The target is VapC, a ribonuclease from Pseudomonadota and the toxin half of a bacterial toxin-antitoxin pair. The chain modelled here may be only one domain of it.

Target sequence: MRYMLDTNICIYLIKNDPAHVAKKFAHLNYGDAVISVITLAELRFGAFISKYREQEEQAILGLLEDIPVLSFDETITFSYAKLRAAIPDRRKDALDRLIAAHAVAADCILVTNNEADFKDYPNLTWENWVSGC

The site lies mostly on helices, with residues such as L13, K15, A22, K23, F25, A26, Q58, L61, G62, E65 and D66, and it includes a loop stretch of N16, L28, N29 and Y30. It therefore offers greasy patches, an aromatic ring, polar loop residues and two neighbouring acids, E65 and D66.

The binder is a 93-residue minibinder. It meets the site mainly through its helix 4 and the loop tail that follows, with help from helix 1.

Starting binder sequence: MEGLSPEERERKRRELREIVRELRRLFKDEEMPDEERVRRLRRLVRRLREVVGLEVDEERVERIARRPEELRKFLFKVRQIARVEYPIIMVPE

This is the structural model for those sequences.
Amino acid sequence: MRYMLDTNICIYLIKNDPAHVAKKFAHLNYGDAVISVITLAELRFGAFISKYREQEEQAILGLLEDIPVLSFDETITFSYAKLRAAIPDRRKDALDRLIAAHAVAADCILVTNNEADFKDYPNLTWENWVSGC
Amino acid sequence: MEGLSPEERERKRRELREIVRELRRLFKDEEMPDEERVRRLRRLVRRLREVVGLEVDEERVERIARRPEELRKFLFKVRQIARVEYPIIMVPE
């Protein structure tokens, strides 16, 4: 199946900016895009510390109506170990590594605007919906 | 086209928001008889045509109203139209 959206792509959808991200998402069917529970945690943290907490929490609830959340369980840890071993001792963001491992384990295409952060992970397929048509 | 006056654009935004709310009710009410769900969806589809030009023929109205998975897909589609055409903060009802 499908696409796993990173945190920034979710934010672009909530803001509808850039508009072509929402347009690309609109051509999908329900269930074609998912997010990791790790991404949900990041979104909730951002809302929690925001000046506009209640508004942002409501936006997240709306997003969740459209996008299923995948749990991060023990089976994903094998993918994590392989990805981390392949890029040892790097200054990779720990959350990005968890999300990459989740996308590989769930057989998803990771959607990101920061392909440089993800391009080196083995077995990870990614797309950039911001710079791509 | 988006050449509508600000007042017309806001009116359509409010109507679309109400349509989404009513679609959500159709999806969540598991006890509603299929025939009533069909009637309500038919009215909502007519309103959708007027607001955003979405065409849904009668066969699809029947299929969508009688199958929960199809109704979920339709609700998703209408929600994305609202996001693209009239970007506003999405609020759960």
């Amino acid at each position: 199946m499908r696409y796993m959206l990173d945190t920034n792509i979710c934010i672009y959808l909530i803001k509808n900016d850039p508009a072509h991200v929402a347009k690309k998402f609109a051509h999908l069917n329900y269930g074609d895009a998912v997010i990791s529970v790790i991404t949900l945690a990041e979104l909730r943290f951002g809302a929690f510390i925001s000046k506009y907490r209640e508004q942002e929490e409501q936006a997240i609830l709306g997003l969740l109506e459209d996008i299923p959340v995948l749990s991060f369980d023990e089976t994903i840890t094998f993918s994590y170990a392989k990805l981390r071993a392949a890029i040892p001792d790097r200054r990779k963001d720990a959350l990005d590594r968890l999300i990459a491992a989740h996308a590989v384990a769930a057989d998803c295409i990771l959607v990101t605007n920061n392909e440089a952060d993800f391009k080196d992970y083995p077995n990870l397929t990614w797309e950039n919906w911001v710079s791509g048509c | 086209m988006e050449g509508l006056s600000p007042e017309e654009r806001e009116r359509k935004r409010r109507e679309l928001r109400e349509i989404v709310r009513e679609l959500r009710r159709l999806f969540k009410d598991e006890e509603m008889p299929d025939e009533e769900r069909v009637r309500r969806l038919r009215r909502l589809v007519r309103r959708l045509r007027e607001v955003v030009g979405l065409e849904v023929d009668e066969e699809r109205v029947e299929r969508i109203a009688r199958r929960p998975e199809e109704l979920r897909k339709f609700l998703f589609k209408v929600r994305q139209i609202a996001r693209v055409e009239y970007p506003i903060i999405m609020v759960p009802e």

Nothing here has been tested at the bench: the structures are computed, and so is every verdict on binding. Below, "the template" means the best binder so far, and each mutant is compared with it. A mutation enters the template only when the text says so.

Problem: R24 sits on the binder's helix 1 and forms a salt bridge with the target's E65. The mutant carries R24->E. If you can, please tell me: does the binder become less sticky toward the target?

Solution: Yes, less sticky, by the model's estimate, and the template stays as it is. The mutant's placement on the target is too uncertain for its contacts to be read. A likely reason is charge: the mutation sets an acid near the acid that R24 used to pair with.

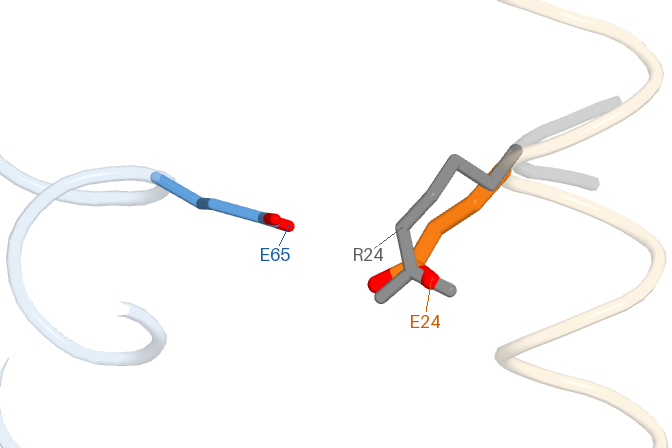
Close-up of R24->E near the target's E65, with the old side chain in gray, the new one in orange and the target in blue. Here and below, any dashes link polar atoms that lie close in one sampled model; the description keeps to bonds found in a majority of the models.

Problem: R79, on the binder's helix 4, touches both target acids. It forms salt bridges with E65 and D66, lies against E65, and its side chain hydrogen-bonds to the backbone of G62. What happens to binding of the target when the binder carries R79->E?

Solution: Binding probably deteriorates, and the predicted drop is large. The template is unchanged. No dependable pose comes out for this mutant, but like charges plausibly repel here, since E79 would face two acids.

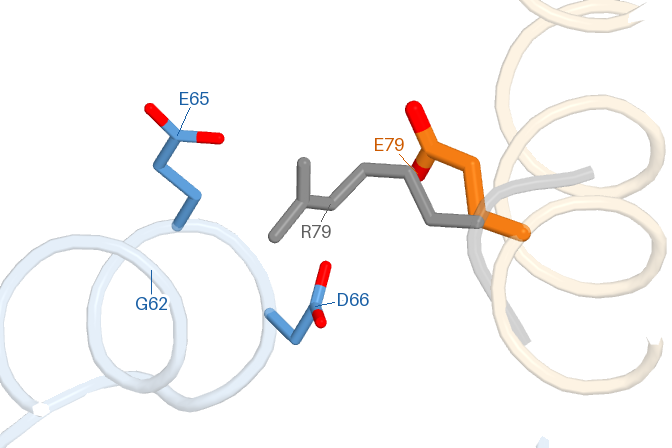
Close-up of R79->E with the target's G62, E65 and D66.

Problem: The next mutant combines two mutations, R79->S + Q80->K. In the template, R79 makes the contacts just described. Its neighbour Q80 packs against the target's F25 and A26 and hydrogen-bonds to D66. Is this mutant predicted to bind the target less well than the template?

Solution: Yes, much weaker binding is predicted, and neither mutation is kept. The model gives no trustworthy contacts for either new residue. S is small and uncharged, so it probably can't replace what R79 does. What K80 contributes can't be told from this pair.

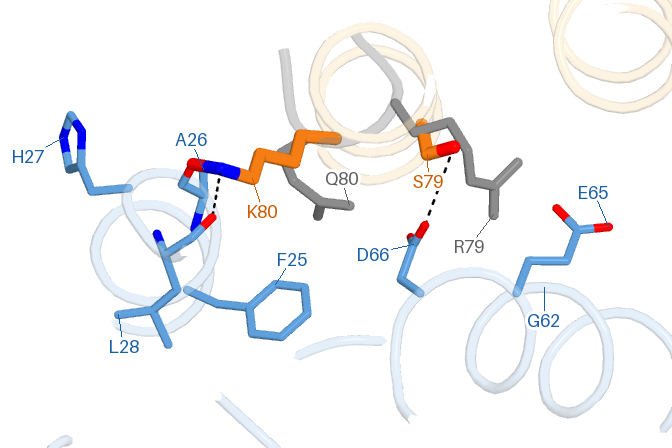
Close-up of R79->S and Q80->K with the target's F25, A26, H27, L28, G62, E65 and D66.

Problem: R72 lies near the start of the binder's helix 4, where it packs against the ring of the target's Y30. Would the R72->V mutant outcompete the template for the target?

Solution: No, plausibly it would lose, and by a wide margin in the prediction. R72 stays. The mutant's pose is unreliable, so the reason is only inferred: V is much shorter than R and has no polar end, which leaves less to reach Y30 with.

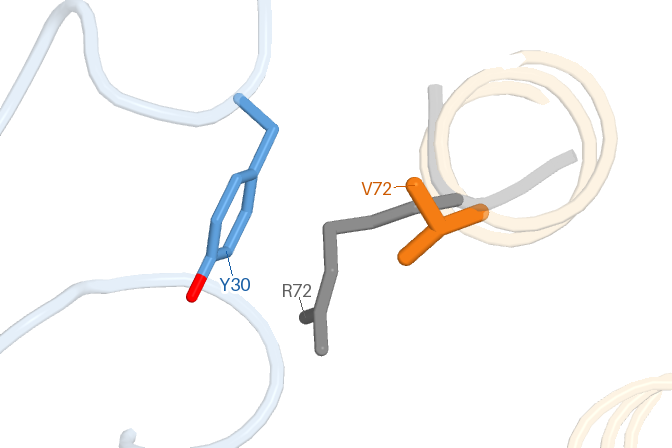
Close-up of R72->V beside the target's Y30.

Problem: I89 belongs to the loop tail after helix 4 and has no lasting contact with the target. Is there any binding benefit from I89->Y?

Solution: No benefit and no harm are predicted, so the template keeps I89. Y89 finds no lasting contact with the target either, which fits the level result. Adding a large aromatic side chain isn't enough if it has nothing to rest on.

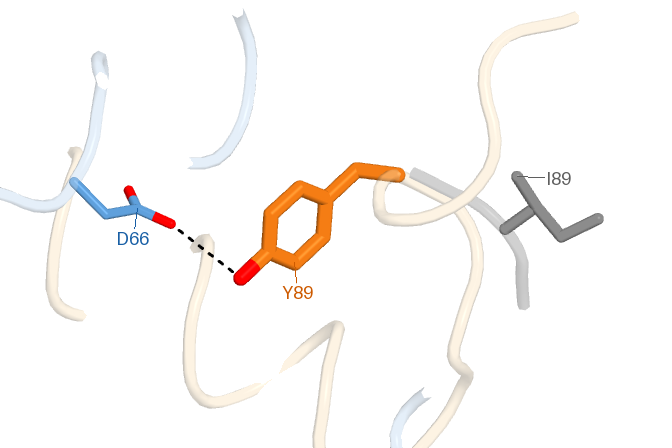
Close-up of I89->Y near the target's D66, with the old binder laid onto the new pose.

Problem: F76 is in the middle of the binder's helix 4, and its ring packs against the target's F25, N29, Y30 and D66. If you can, please tell me: with F76->L, does the binder become less sticky toward the target?

Solution: Yes, far less sticky, according to the prediction, and F76 remains in the template. The mutant's contacts can't be read with confidence. L is still greasy, but it is smaller and lacks the flat aromatic ring, so it probably fills this spot less well.

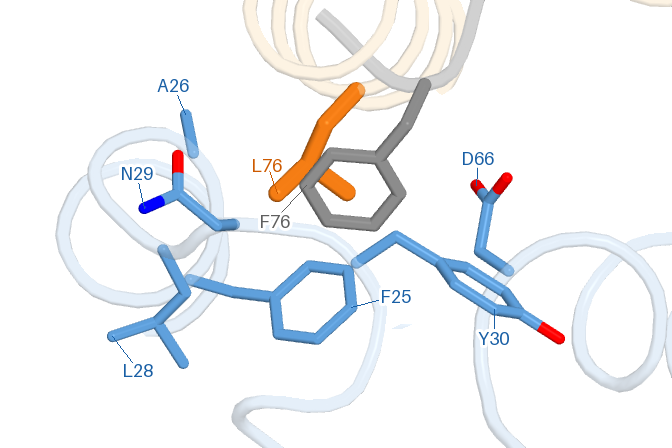
Close-up of F76->L with the target's F25, A26, L28, N29, Y30 and D66.

Problem: Now two separate positions change together, R24->Q + F76->Y. R24 holds its salt bridge with the target's E65, and F76 packs against F25, N29, Y30 and D66. What happens to binding when the binder carries both?

Solution: Binding probably deteriorates, and the template keeps R24 and F76. The pose is again uncertain. Q24 gives up the positive charge that faces E65, while Y76 keeps a ring but adds a polar hydroxyl. Either could cost something, and this mutant can't say which does.

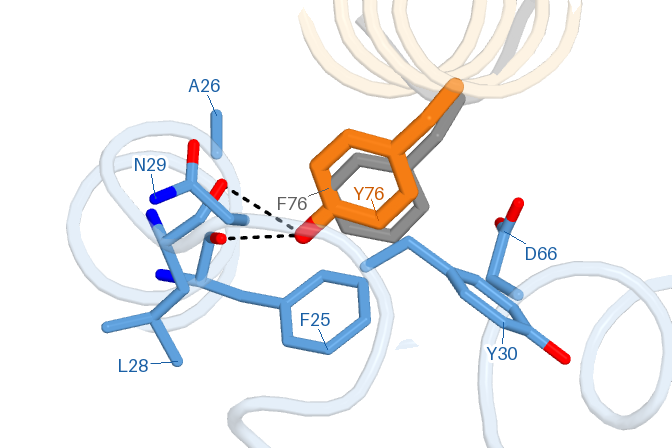
Close-up of F76->Y with the target's F25, A26, L28, N29, Y30 and D66.

Problem: Another pair is L75->N + R79->Q, both on helix 4. L75 has no lasting contact with the target, whereas R79 bridges to E65 and D66 and reaches the backbone of G62. Is this mutant expected to bind less well than the template?

Solution: Yes, the model predicts far weaker binding, and the template doesn't change. The mutant can't be placed with confidence. Q79 is polar but lacks R's charge, which may matter beside two acids. N75 may do harm of its own, so the blame stays shared.

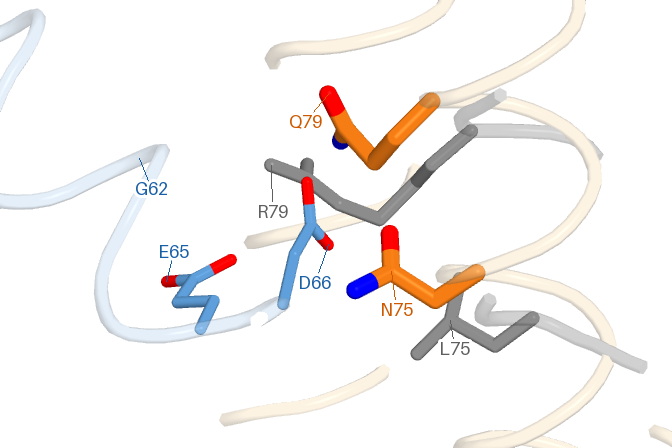
Close-up of L75->N and R79->Q with the target's G62, E65 and D66.

Problem: Back at position 72, where R packs against the target's Y30, the mutation is R72->N. Would this mutant outcompete the template for the target?

Solution: No, plausibly it would lose, though the predicted loss is smaller than with V. The template keeps R72. The new contacts are too uncertain to describe. N is polar but short, so polarity without reach seems not to be enough here.

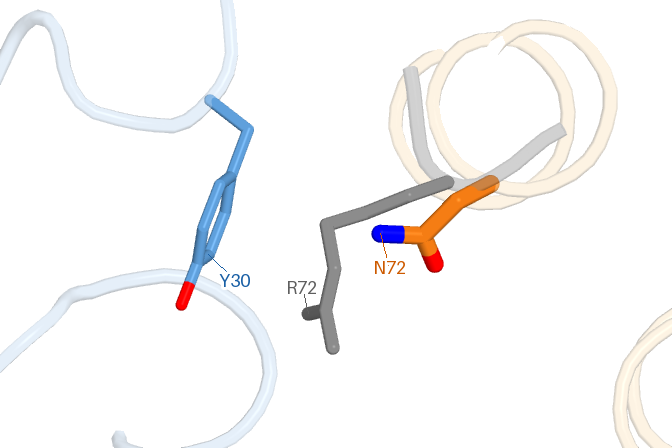
Close-up of R72->N beside the target's Y30.

Problem: The same position takes a bulkier greasy residue in R72->I. The template's R72 still packs against the target's Y30. Is there any binding benefit from the change?

Solution: None; it is a predicted liability, and R72 stays. No firm pose supports a contact-by-contact account. I is larger than V, yet it still lacks R's length and polar end, so the likely explanation is the same.

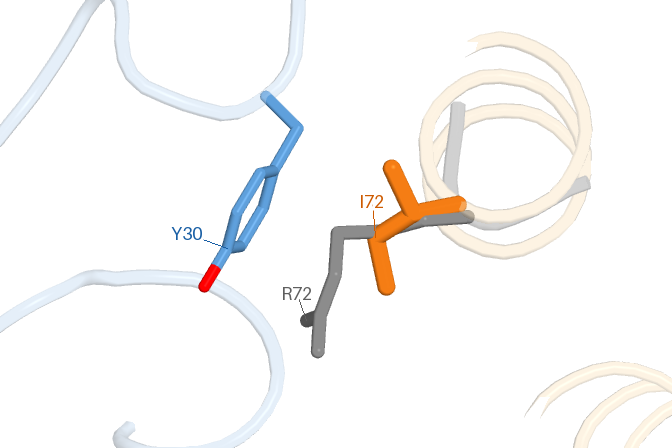
Close-up of R72->I beside the target's Y30.

Problem: Position 79 comes up again, this time as the single mutation R79->H. In the template, R79 has salt bridges with the target's E65 and D66, packing on E65, and a side-chain hydrogen bond to the backbone of G62. If you can, please tell me: does the binder become less sticky toward the target?

Solution: No, it becomes much stickier in the prediction, and H79 joins the template. H79 packs against both E65 and D66 and hydrogen-bonds to D66. Nearby, R24 now also packs on E65, R72 hydrogen-bonds to the backbone of E65, and F76 reaches L28. In exchange, R83 loses a hydrogen bond to the backbone of L13, and P87 loses its packing on N16. H is both aromatic and polar, a combination that E, S and Q lack, and this may suit the spot. The contacts alone don't explain so large a gain.

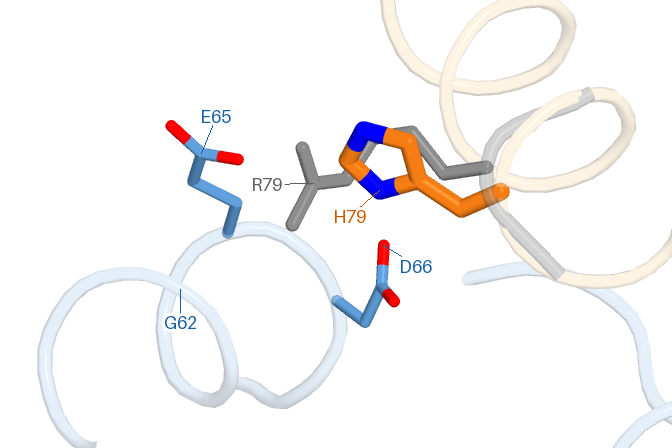
Close-up of R79->H with the target's G62, E65 and D66.

Problem: I88, in the loop tail, makes only marginal contact with the target's N16. What happens to binding when the template, now with H79, also carries I88->M?

Solution: Binding probably deteriorates, so I88 stays. M88 has no lasting contact with the target. R83 regains its hydrogen bond to the backbone of L13, but further along the tail V91 lets go of Q58 and P92 lets go of L61. Those losses fit the poorer prediction, though why M causes them isn't clear.

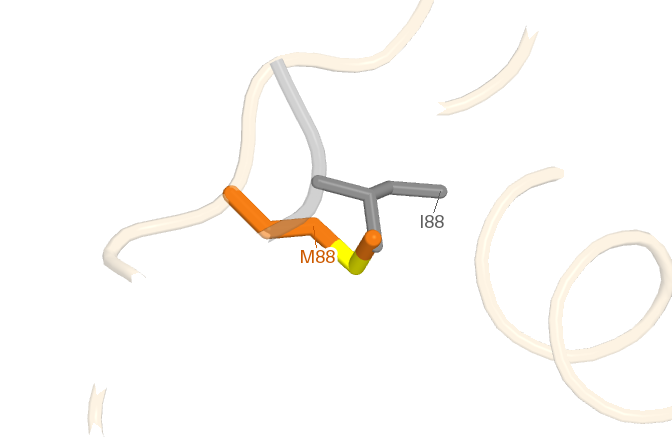
Close-up of I88->M, where no target residue is close enough to be drawn.

Problem: Next door, P87 also only grazes the target's N16. Is the P87->N mutant predicted to bind less well than the template?

Solution: No; better binding is predicted, and N87 is carried forward alongside H79. N87 hydrogen-bonds to N16, and R83 now packs on N16 as well. The likely reason is simple polarity: an amide side chain can hydrogen-bond with a polar neighbour, and P's side chain can't.

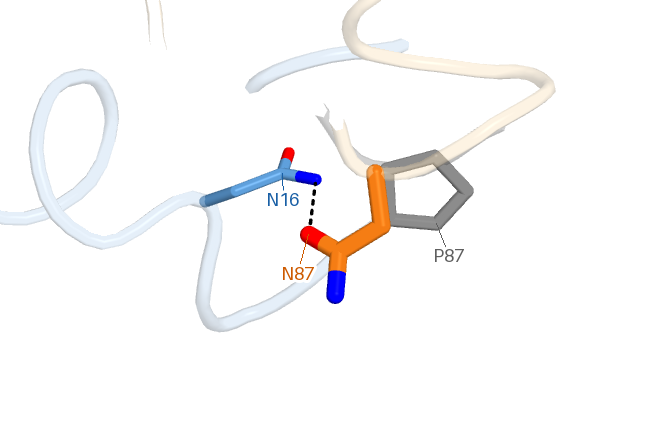
Close-up of P87->N with the target's N16.

Problem: R83 is near the end of helix 4. Its backbone hydrogen-bonds to the target's N16, while its side chain packs on N16 and A22 and forms a salt bridge with D66. Would the R83->F mutant outcompete the template for the target?

Solution: No, plausibly it would lose badly, and R83 stays. The mutant's pose can't be trusted in detail. F has no charge to offer D66, so the salt bridge must go, and that is probably part of the cost.

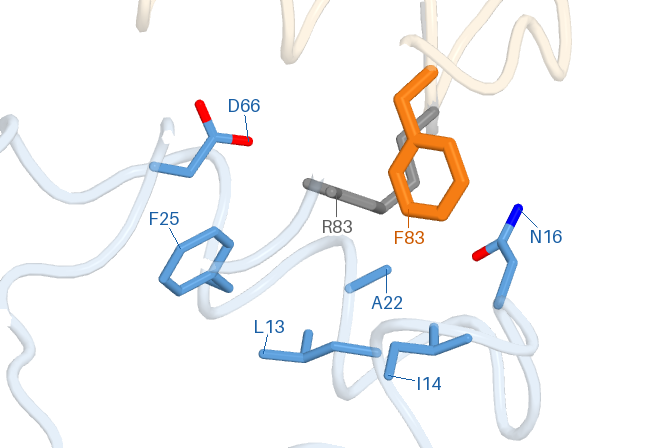
Close-up of R83->F with the target's L13, I14, N16, A22, F25 and D66.

Problem: V91, in the tail, packs on the target's Q58. Is there any binding benefit from trimming it with V91->A?

Solution: No benefit and no harm are predicted, and the template keeps V91. A91 still packs on Q58, and the backbone of E93 picks up a hydrogen bond to the same residue. The smaller side chain seems to be enough for this contact.

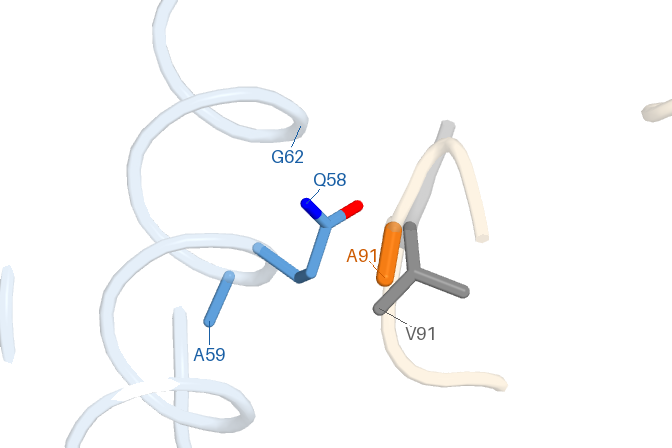
Close-up of V91->A with the target's Q58, A59 and G62.

Problem: In the current template, R72 packs on the target's Y30 and its side chain hydrogen-bonds to the backbone of E65. The mutation is R72->Q. If you can, please tell me: does the binder become less sticky toward the target?

Solution: No, about equally sticky, as far as the model can tell, so R72 is retained. Q72 packs on Y30 and hydrogen-bonds to it, but no longer holds E65. Unlike V, I and N, Q is both fairly long and polar, which may be why it copes. The template has also changed since those three were tried, so the comparison is a loose one.

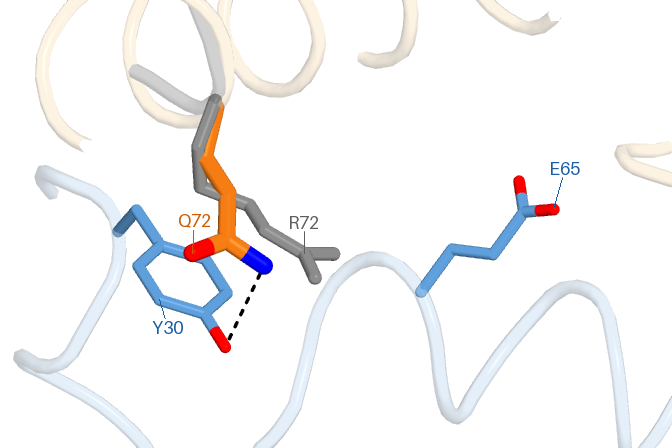
Close-up of R72->Q with the target's Y30 and E65.

Problem: Two distant positions change in K73->E + P92->A. K73, on helix 4, has only slight contact with the target's Y30. P92, in the tail, packs on Q58 and L61. What happens to binding when the binder carries both?

Solution: Binding probably improves, and both mutations enter the template. E73 packs on N29 and Y30, and its side chain hydrogen-bonds to the backbone of Y30. A92 still packs on L61 and forms a backbone-to-backbone hydrogen bond with Q58, something A's backbone allows more readily than P's. K77 also gains a hydrogen bond to N29, and the backbone of E93 gains one to Q58. The two mutations were never separated, so they share the credit.

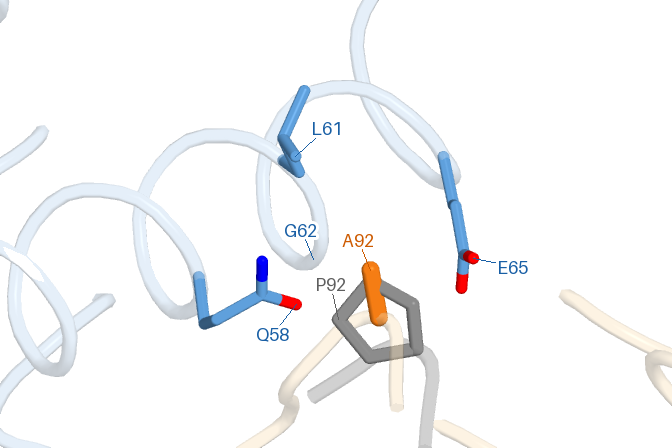
Close-up of P92->A with the target's Q58, L61, G62 and E65.

Problem: R24 now both packs on the target's E65 and forms a salt bridge with it, and K77 hydrogen-bonds to N29. The mutant is R24->Y + K77->H. Is it expected to bind less well than the template?

Solution: Yes, far weaker binding is expected, and neither mutation is kept. Y24 still packs on E65 and hydrogen-bonds to it, but H77 has no lasting contact. R72 gains a salt bridge with E65, R83 a hydrogen bond to the backbone of L13, and I89 packing on N16. Against that, F76 loses L28, H79 loses E65, and E93 loses Q58. Y24 can't replace R's positive charge, which may matter, but the pair doesn't show which mutation costs more.

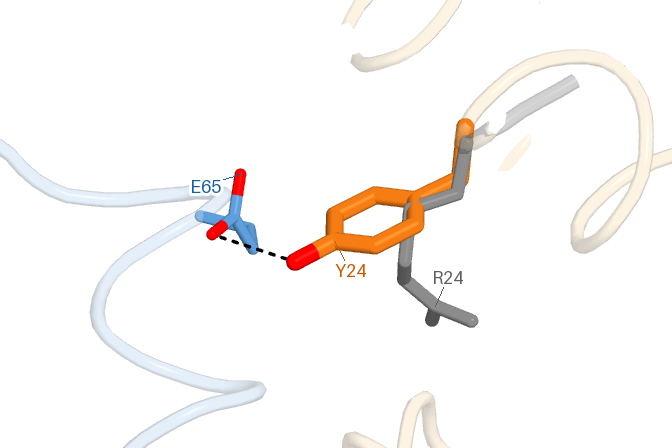
Close-up of R24->Y with the target's E65.

The best binder overall is therefore the starting design with R79->H, P87->N, K73->E and P92->A. It is predicted to bind far better than the design it came from.

Final binder sequence: MEGLSPEERERKRRELREIVRELRRLFKDEEMPDEERVRRLRRLVRRLREVVGLEVDEERVERIARRPEELREFLFKVHQIARVEYNIIMVAE

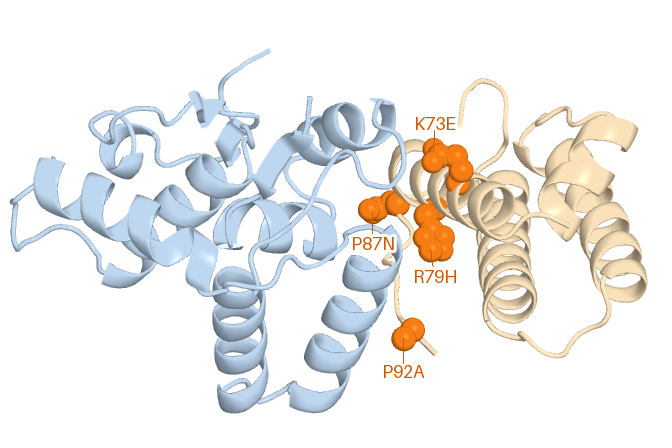
The whole final complex, with the target in pale blue, the binder in pale orange and the side chains that differ from the start as orange spheres.

What does this target want from a binder? The predictions favor a helix lying across the site, with its side chains matched to their neighbours. At position 76, facing F25, L28, N29 and Y30, they favor F: L loses on its own, and Y loses in company with a change at 24. At 79, beside E65 and D66, H does best, R is workable and E is poor, while S and Q fail only in pairs. At 83, R pairs with D66, and F is a poor substitute. At 24, R suits E65; E is worse, and Q and Y were seen only in losing pairs. At 72, next to Y30, a long polar side chain such as R or Q looks right, and the shorter V, I and N do not.

Around the loop, N at 87 suits N16. E at 73 appears to suit N29 and Y30, and A at 92 to suit Q58, though those two were only tested together. The tail tolerates Y at 89 and A at 91 but not M at 88.

The main thing to avoid is an acid facing E65 or D66. The objection is to the place, not to acids in general, since E73 sits well a short way along the same helix. It also seems unwise to swap a residue that already holds the target for one that is shorter or has lost a needed charge. All of this is advice from a model, and only an experiment can show whether the binder holds.